A tryptophan on a loop of the target, an mRNA interferase from Actinomyces, is the landmark of this site, and the starting nanobody surrounds it with aromatic side chains. The structures and effects described here all come from computer prediction, and none has been confirmed by experiment.

Target: MGVGRVELTPQPRTGELWWAAPDPSVGREQAGRRPVLVISNARYHDAVTMLVVTVPVTSVDRHWPNHVRIPGGADLPRDSFAMTEQVRTISRARLVGRIGAVEADALADVLRWVRDWIA

Starting nanobody: QVQLQESGGGLVQAGGSLRLSCAASGFTVSLYDTGWYRQAPGKEREFVAWIFRNGKTLYADSVKGRFTISRDNAKNTVYLQMNSLKPEDTAVYYCARFEFPDFRETDYWGQGTQVTVSS

Here is the predicted structure of the unmutated complex.
Amino acid sequence: MGVGRVELTPQPRTGELWWAAPDPSVGREQAGRRPVLVISNARYHDAVTMLVVTVPVTSVDRHWPNHVRIPGGADLPRDSFAMTEQVRTISRARLVGRIGAVEADALADVLRWVRDWIA
Amino acid sequence: QVQLQESGGGLVQAGGSLRLSCAASGFTVSLYDTGWYRQAPGKEREFVAWIFRNGKTLYADSVKGRFTISRDNAKNTVYLQMNSLKPEDTAVYYCARFEFPDFRETDYWGQGTQVTVSS
């Protein structure tokens, strides 16, 4: 029964940070994995099973009000910043490891900024 | 090569105005997000203003209502109109372009232009 276990796709939840692999179409010379914050909700994940809506996270503080701070801790060693203007829908296959979840206040701020950009 | 060349700095009395220019070469300014940062002596570089390629703008709270960022696509130039200048606006002002392709961050900076506001 080991084959059935490897068929499971990542099961992201809203507010979780995940390591995301690069888009295969960009090529292998592009280095590294990047943290992303999952902003799609459970209804989305139930209906759109191969995709996830994310905001990329950087360790570089550019001091923009729409780059929402995620305090450093055991999951990420330094303060990080969710770049709310960089909303991306990506394949769940790019999610390669769960890092943790952000605080509710940070998630609310991210969602507010994302709504400001798209609605 | 991407290059950013600032100009228009100088000495001005408090309450006065200046317009800074950032001439871009190696890219089309309307296709990228650009903006301004500043650094006073002994302080960290701080965000001032940003203009996204779609025309939306961001401002630091300390300059909101006094400074206006704009661009002239025909001249491939970004401007910072600074009104009601205060001594605390004294700094070297840098033009910047940040690029956020999938999983990479590339930052371009100009050399800076000095703005000095006398009381």

Numbering runs sequentially along each chain rather than by an antibody scheme. The landmark is target Trp64, contacted by the nanobody's framework (Tyr37, Phe47), CDR2 (Trp50, Phe52, Leu58) and CDR3 (Phe98, Phe100). CDR3 also reaches along an arginine-rich surface formed by target Arg34, Arg62, Arg88 and Arg94. Every change below is in the nanobody.

## Mutant 1: position 104

Isoleucine goes in place of Arg104, a CDR3 residue with no consistent partner. The prediction comes out about level, so arginine stays. Isoleucine rests against target Arg28, but binder Phe103 loses touch with target Ala20, Ala21 and Arg94, which may cancel any gain.

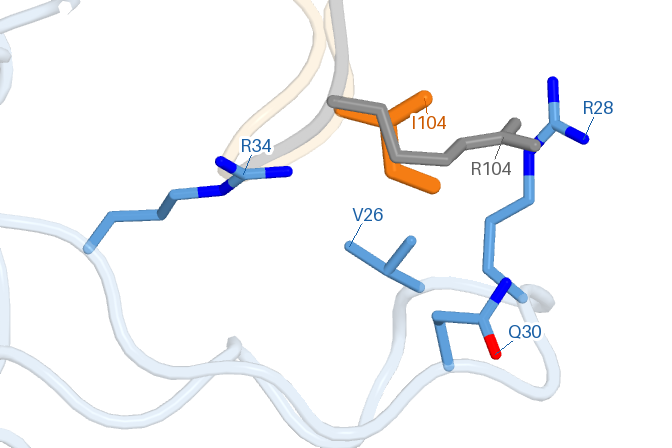
Isoleucine (orange) in place of Arg104 (gray), with target Val26, Arg28, Gln30 and Arg34 in blue. Each close-up shows one of several predicted models, with close polar atoms joined by dashes; only those that persist from model to model count as bonds in the text.

## Mutant 2: positions 100 and 102

This mutant has aspartate in place of Phe100 and glycine in place of Asp102. Phe100 lies against target Arg62, Trp64, Met83 and Gln86, while Asp102 forms a salt bridge with target Arg94 and a hydrogen bond to the backbone of target Asp23. The pair is expected to reduce affinity. No reliable binding pose emerges, though losing both ring packing and a charge pair is a plausible cause.

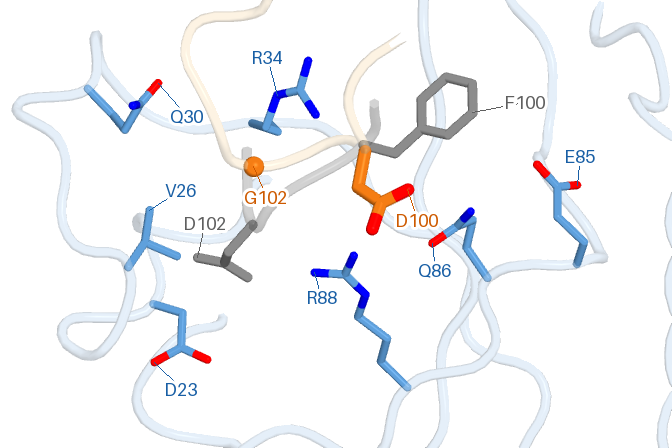
Aspartate in place of Phe100 and glycine in place of Asp102, with target Asp23, Gln86 and Arg88.

## Mutant 3: positions 103 and 105

Glycine in place of Phe103 comes with tyrosine in place of Glu105. Phe103 sits among target Ala20, Ala21, Pro22, Arg34 and Arg94, and Glu105 bonds with target Thr58 and Arg62. The mutant comes out behind in the prediction. Its placement is uncertain, but glycine presumably leaves the ring's space empty, and tyrosine cannot form a salt bridge.

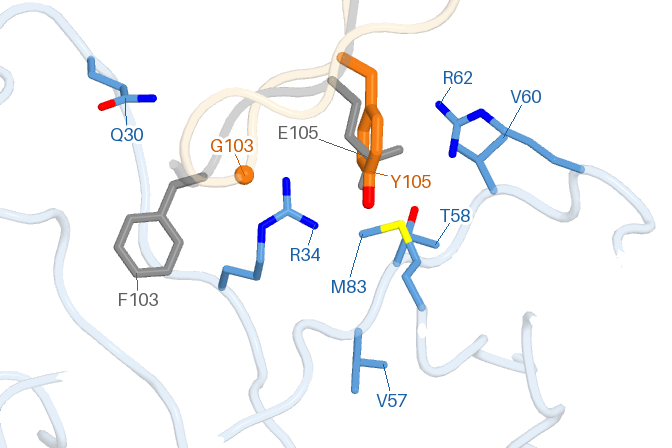
Glycine in place of Phe103 and tyrosine in place of Glu105, overlaid on the earlier pose with target Arg34, Thr58 and Arg62.

## Mutant 4: position 56

In CDR2, isoleucine stands in place of Lys56, which leans on target Trp117. Predicted affinity is essentially unchanged, and lysine is kept. Isoleucine finds no lasting contact, suggesting that the lysine's packing contributes little here.

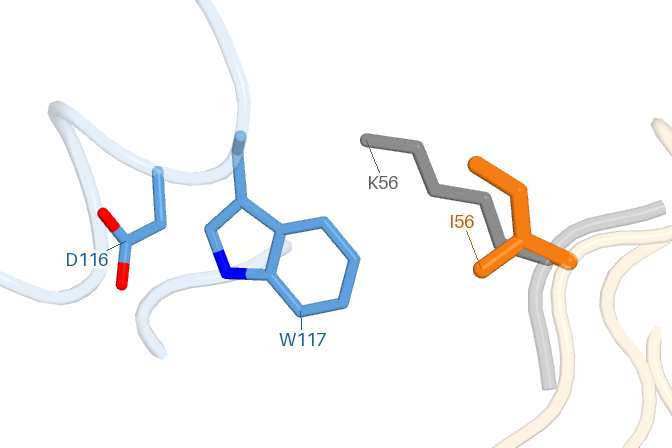
Isoleucine in place of Lys56, with target Asp116 and Trp117.

## Mutant 5: positions 103 and 107

Threonine goes in place of Phe103, the ring beside target Pro22 and Arg34, and isoleucine in place of Asp107, the CDR3 salt-bridge partner of target Arg62. In the prediction, this combination falls behind the starting design. The complex is too uncertain to read contacts from, so the smaller side chain, the lost charge or both could be responsible.

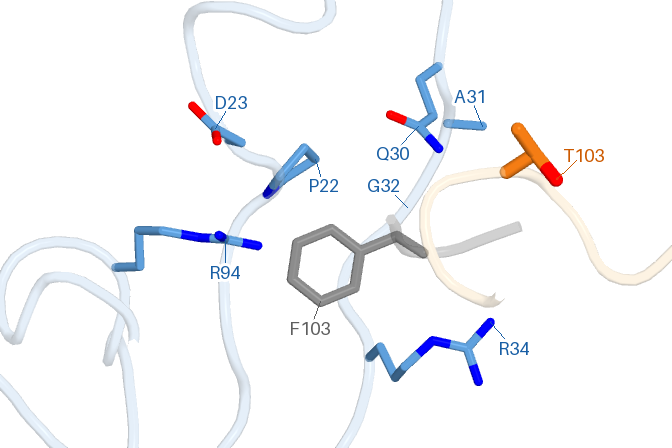
Threonine in place of Phe103, overlaid on the earlier pose with target Pro22, Arg34 and Arg94.

## Mutant 6: positions 103 and 107

The same contacts, around target Arg34 and at target Arg62, are involved with tyrosine in place of Phe103 and leucine in place of Asp107. These changes are expected to reduce affinity, and they yield no dependable pose. Keeping a ring at 103 is not enough, which may point to the lost Asp107 charge, although the added hydroxyl could also cost something.

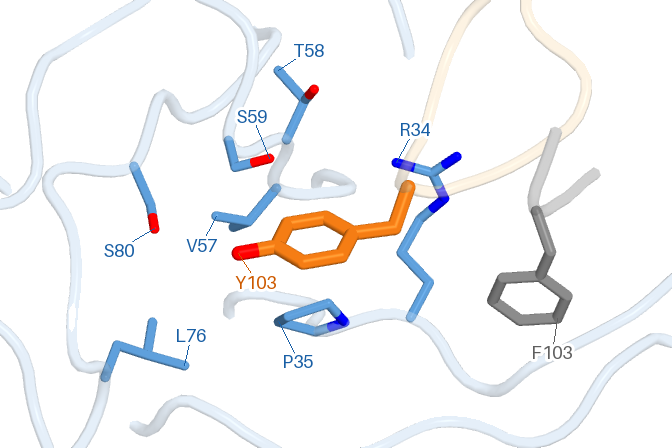
Tyrosine in place of Phe103, overlaid on the earlier pose with target Arg34, Pro35 and Thr58.

## Mutant 7: position 58

Here phenylalanine sits in place of Leu58, a CDR2 neighbor of target Trp64. The result is roughly a tie in the prediction, so leucine remains. The ring touches target Pro65, Asn66, Trp113 and Trp117 instead of Trp64, apparently an even trade.

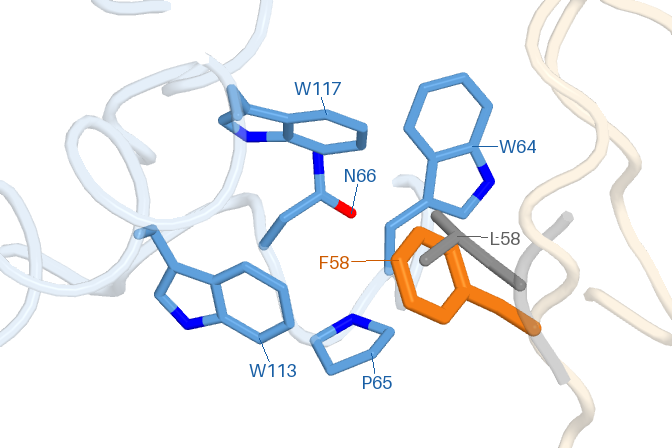
Phenylalanine in place of Leu58, with target Trp64, Pro65, Asn66, Trp113 and Trp117.

## Mutant 8: position 102

Serine goes in place of Asp102, which links target Arg94 and the backbone of target Asp23. This single change comes out behind in the prediction. Its contacts cannot be assigned, but a neutral hydroxyl is probably a poor substitute for a carboxylate on such a basic surface.

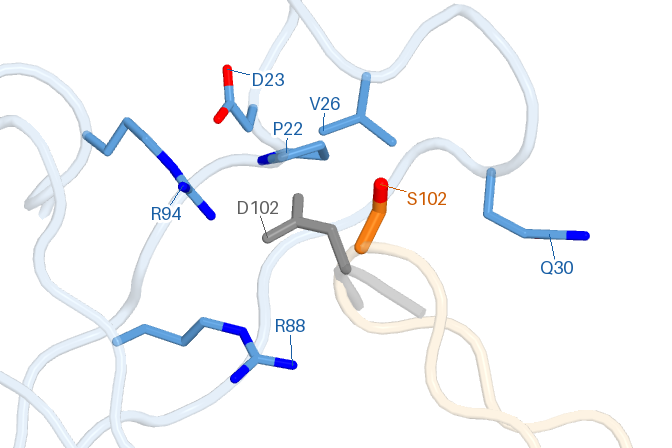
Serine in place of Asp102, with target Asp23, Val26, Arg88 and Arg94.

## Mutant 9: positions 56 and 98

Methionine in place of Lys56 accompanies glutamate in place of Phe98. The lysine touches target Trp117, and the ring meets target Arg62 and Trp64. Reduced affinity is expected, with no clear binding arrangement. Since position 56 tolerates isoleucine, suspicion falls on glutamate, which would put a charge where a ring covered the target's tryptophan.

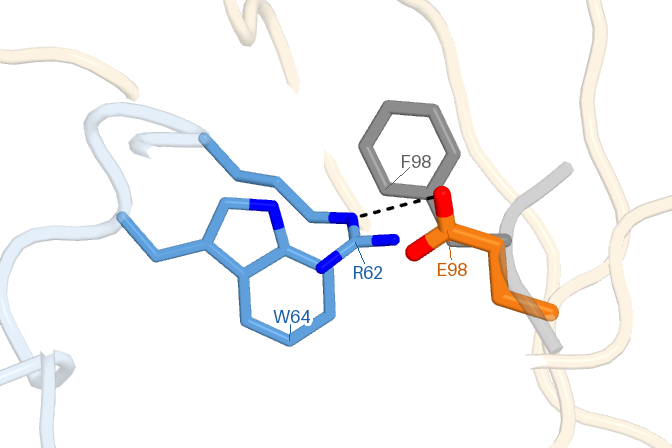
Glutamate in place of Phe98, with target Arg62 and Trp64.

## Mutant 10: positions 50 and 98

Alanine goes in place of Trp50 and methionine in place of Phe98. Both original rings press against target Trp64. The prediction puts this mutant behind and leaves its pose unsettled. Most likely a methyl group and a flexible chain cannot supply the flat surfaces that enclosed the target's indole.

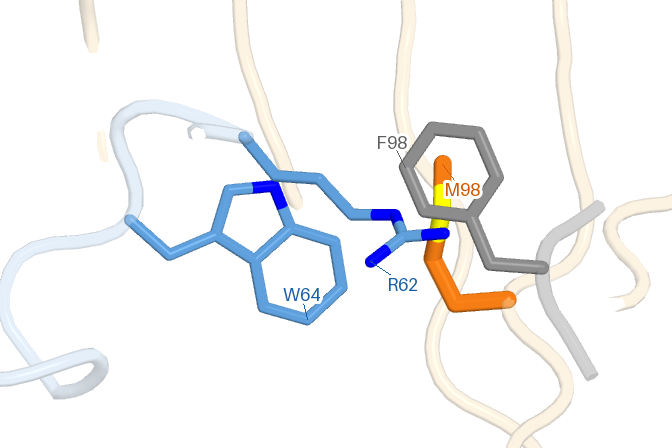
Methionine in place of Phe98, with target Arg62 and Trp64.

## Mutant 11: positions 50 and 98

The same neighbors of target Trp64 change, with phenylalanine in place of Trp50 and tyrosine in place of Phe98. This pair comes out ahead in the prediction and becomes the best design so far. Both new rings still meet target Trp64, and Tyr98 keeps the contact with target Arg62. Binder Phe100 leaves target Arg62 and gains target Arg34 and Pro56, while binder Leu58 reaches target Asn66. Resized rings may let the surrounding loops settle better, but neither change can be credited alone.

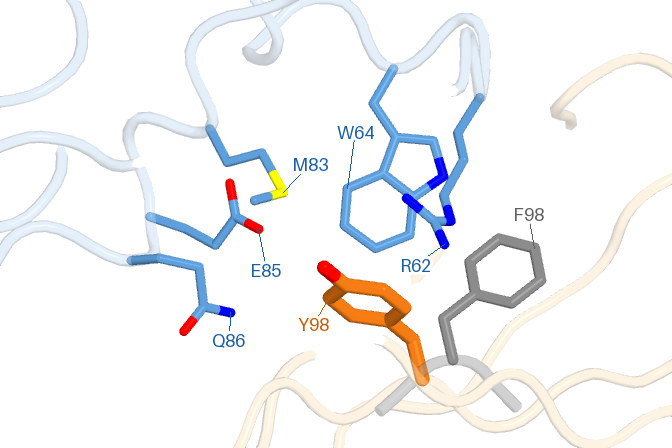
Tyrosine in place of Phe98, with target Arg62, Trp64, Met83, Glu85 and Gln86.

## Mutant 12: positions 104 and 105

With Phe50 and Tyr98 carried forward, histidine goes in place of Arg104 and threonine in place of Glu105. Arg104 only grazes target Gln30, whereas Glu105 now forms salt bridges with target Arg34 and Arg62 and a hydrogen bond with target Thr58. The changes are expected to reduce affinity sharply. No trustworthy pose results. Losing the glutamate's network is an appealing explanation, but histidine may share the blame.

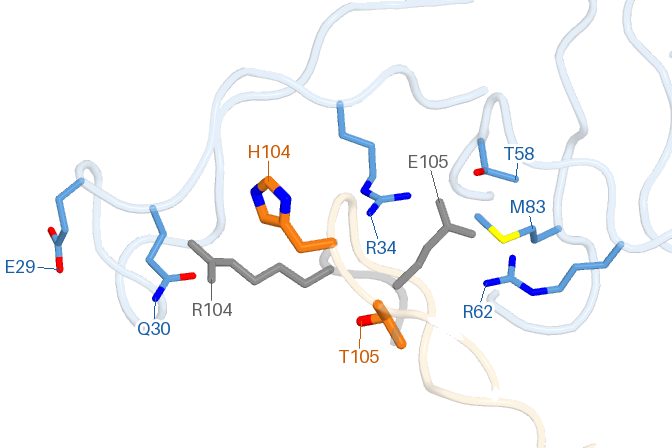
Histidine in place of Arg104 and threonine in place of Glu105, with target Gln30, Arg34, Thr58 and Arg62.

## Mutant 13: positions 100 and 103

This mutant carries histidine in place of Phe100 and leucine in place of Phe103. Phe100 contacts target Arg34, Pro56, Met83, Gln86 and Arg88, and Phe103 contacts target Ala20, Arg34, Val36 and Arg94. In the prediction it lands behind the best design so far. His100 hydrogen-bonds to target Gln86 and Arg88, while Leu103 merely brushes target Glu29, Gln30 and Ala31. The new polar bonds apparently do not repay the lost aromatic packing.

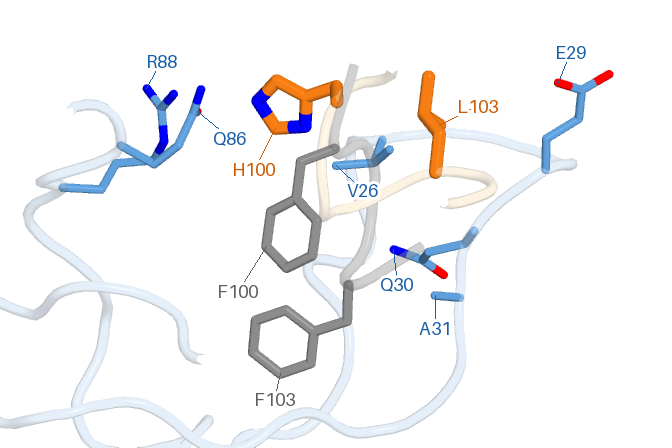
Histidine in place of Phe100 and leucine in place of Phe103, with the old binder overlaid on the new pose near target Gln30, Gln86 and Arg88.

## Mutant 14: positions 50 and 104

Lysine goes in place of Phe50, which flanks target Trp64, and histidine in place of Arg104, which skims target Gln30. The mutant comes out far behind in the prediction, without a well-defined complex. Burying a charge in the aromatic cluster is probably costly. However, His104 also appears in mutant 12, so its role remains open.

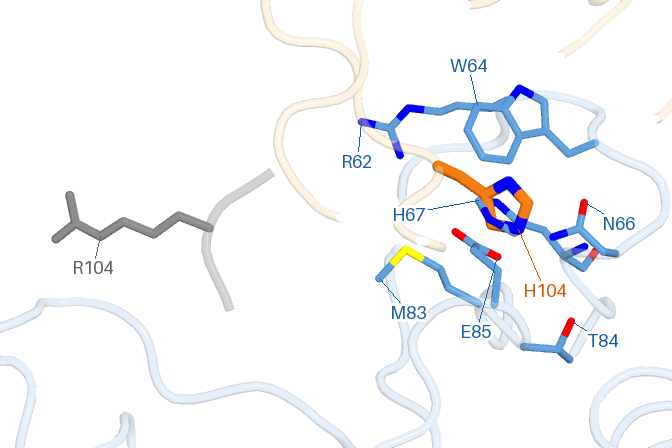
The mutant with histidine in place of Arg104, overlaid on the earlier pose with target Arg62, Trp64 and Glu85.

## Mutant 15: position 52

Tyrosine in place of Phe52 adds a hydroxyl to a CDR2 ring lying among target Trp64, Glu85 and Trp117. A large reduction in affinity is expected. With no reliable pose, the cause is a guess: the hydroxyl may lack room, or be buried without a suitable partner.

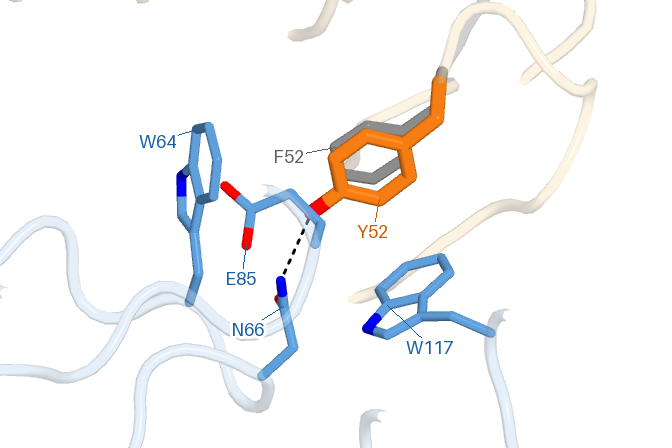
Tyrosine in place of Phe52, with target Trp64, Asn66, Glu85 and Trp117.

## Mutant 16: positions 103 and 104

Tryptophan in place of Phe103 is paired with threonine in place of Arg104. The old ring sits against target Ala20, Arg34, Val36 and Arg94, and the arginine just reaches target Gln30. Together the changes are expected to enhance affinity, and both join the best design so far. Trp103 keeps the ring's partners, adds target Pro22 and Pro56, and hydrogen-bonds to the backbone of target Ala20. Thr104 has only glancing contact with target Arg28, Ala31 and Arg34. An indole offers more surface and an NH donor, which plausibly suits this pocket, though its effect cannot be separated from the threonine's.

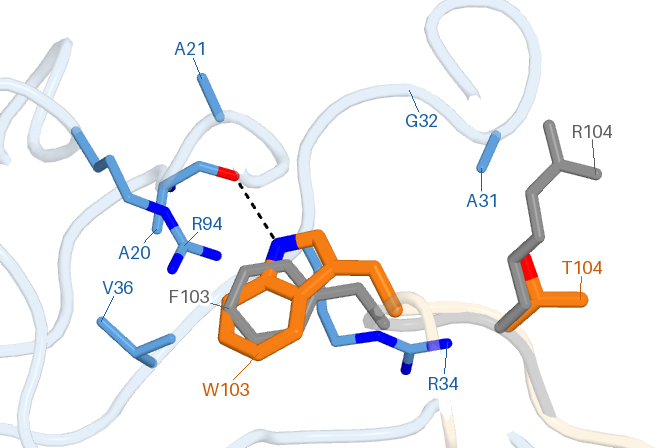
Tryptophan in place of Phe103 and threonine in place of Arg104, with target Ala20, Arg34, Val36 and Arg94.

## Mutant 17: position 101

Arginine goes in place of Pro101, a CDR3 residue that makes no persistent contact with the target. This mutant comes out far ahead in the prediction and is kept. Arg101 has no regular partner either. Binder Trp103 gains target Ala21 and Arg88, while the backbone of binder Phe100 loses its hydrogen bond to target Arg88. These shifts do not explain so large a gain; perhaps removing proline's backbone constraint helps the loop fit.

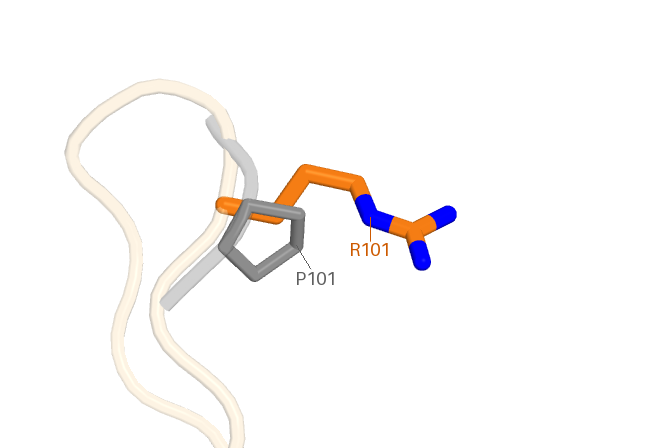
Arginine in place of Pro101, with no target residue close enough to be drawn.

## The resulting design

Mutant 17 is the best overall, far ahead of the start in the prediction. It carries Phe50, Tyr98, Arg101, Trp103 and Thr104, and its interface is modelled with confidence.

Final nanobody: QVQLQESGGGLVQAGGSLRLSCAASGFTVSLYDTGWYRQAPGKEREFVAFIFRNGKTLYADSVKGRFTISRDNAKNTVYLQMNSLKPEDTAVYYCARYEFRDWTETDYWGQGTQVTVSS

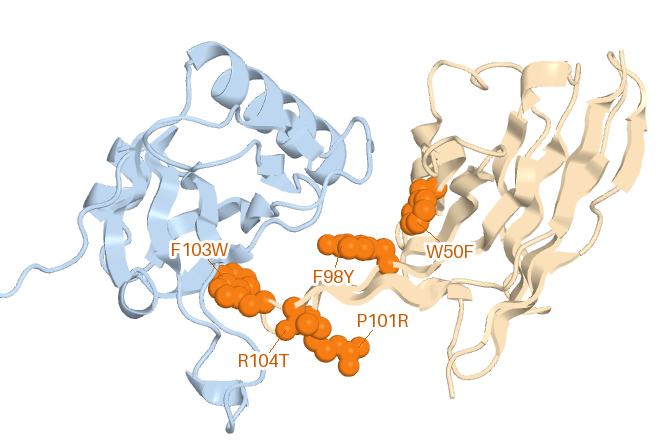
The whole final complex, with the target pale blue, the binder pale orange and the side chains that differ from the start as orange spheres.

The predictions favor an aromatic enclosure for target Trp64, with binder Phe50, Phe52 and Tyr98 alongside the untested Tyr37 and Phe47. Avoid tyrosine at 52. Mutants with nonaromatic residues at 50 or 98 also fall behind, although each carries another change.

Along the target's arginine-rich surface, the predictions favor large rings interspersed with acids: binder Phe100 and Trp103, with Asp102, Glu105 and Asp107. Every mutant that removes one of those acids loses ground, though only Asp102 is tested alone. At binder position 101, arginine is strongly preferred to proline despite having no steady partner. Positions 56, 58 and 104 look more forgiving, but the hydrophobic replacements tested singly there bring no predicted gain, and histidine at 104 deserves caution.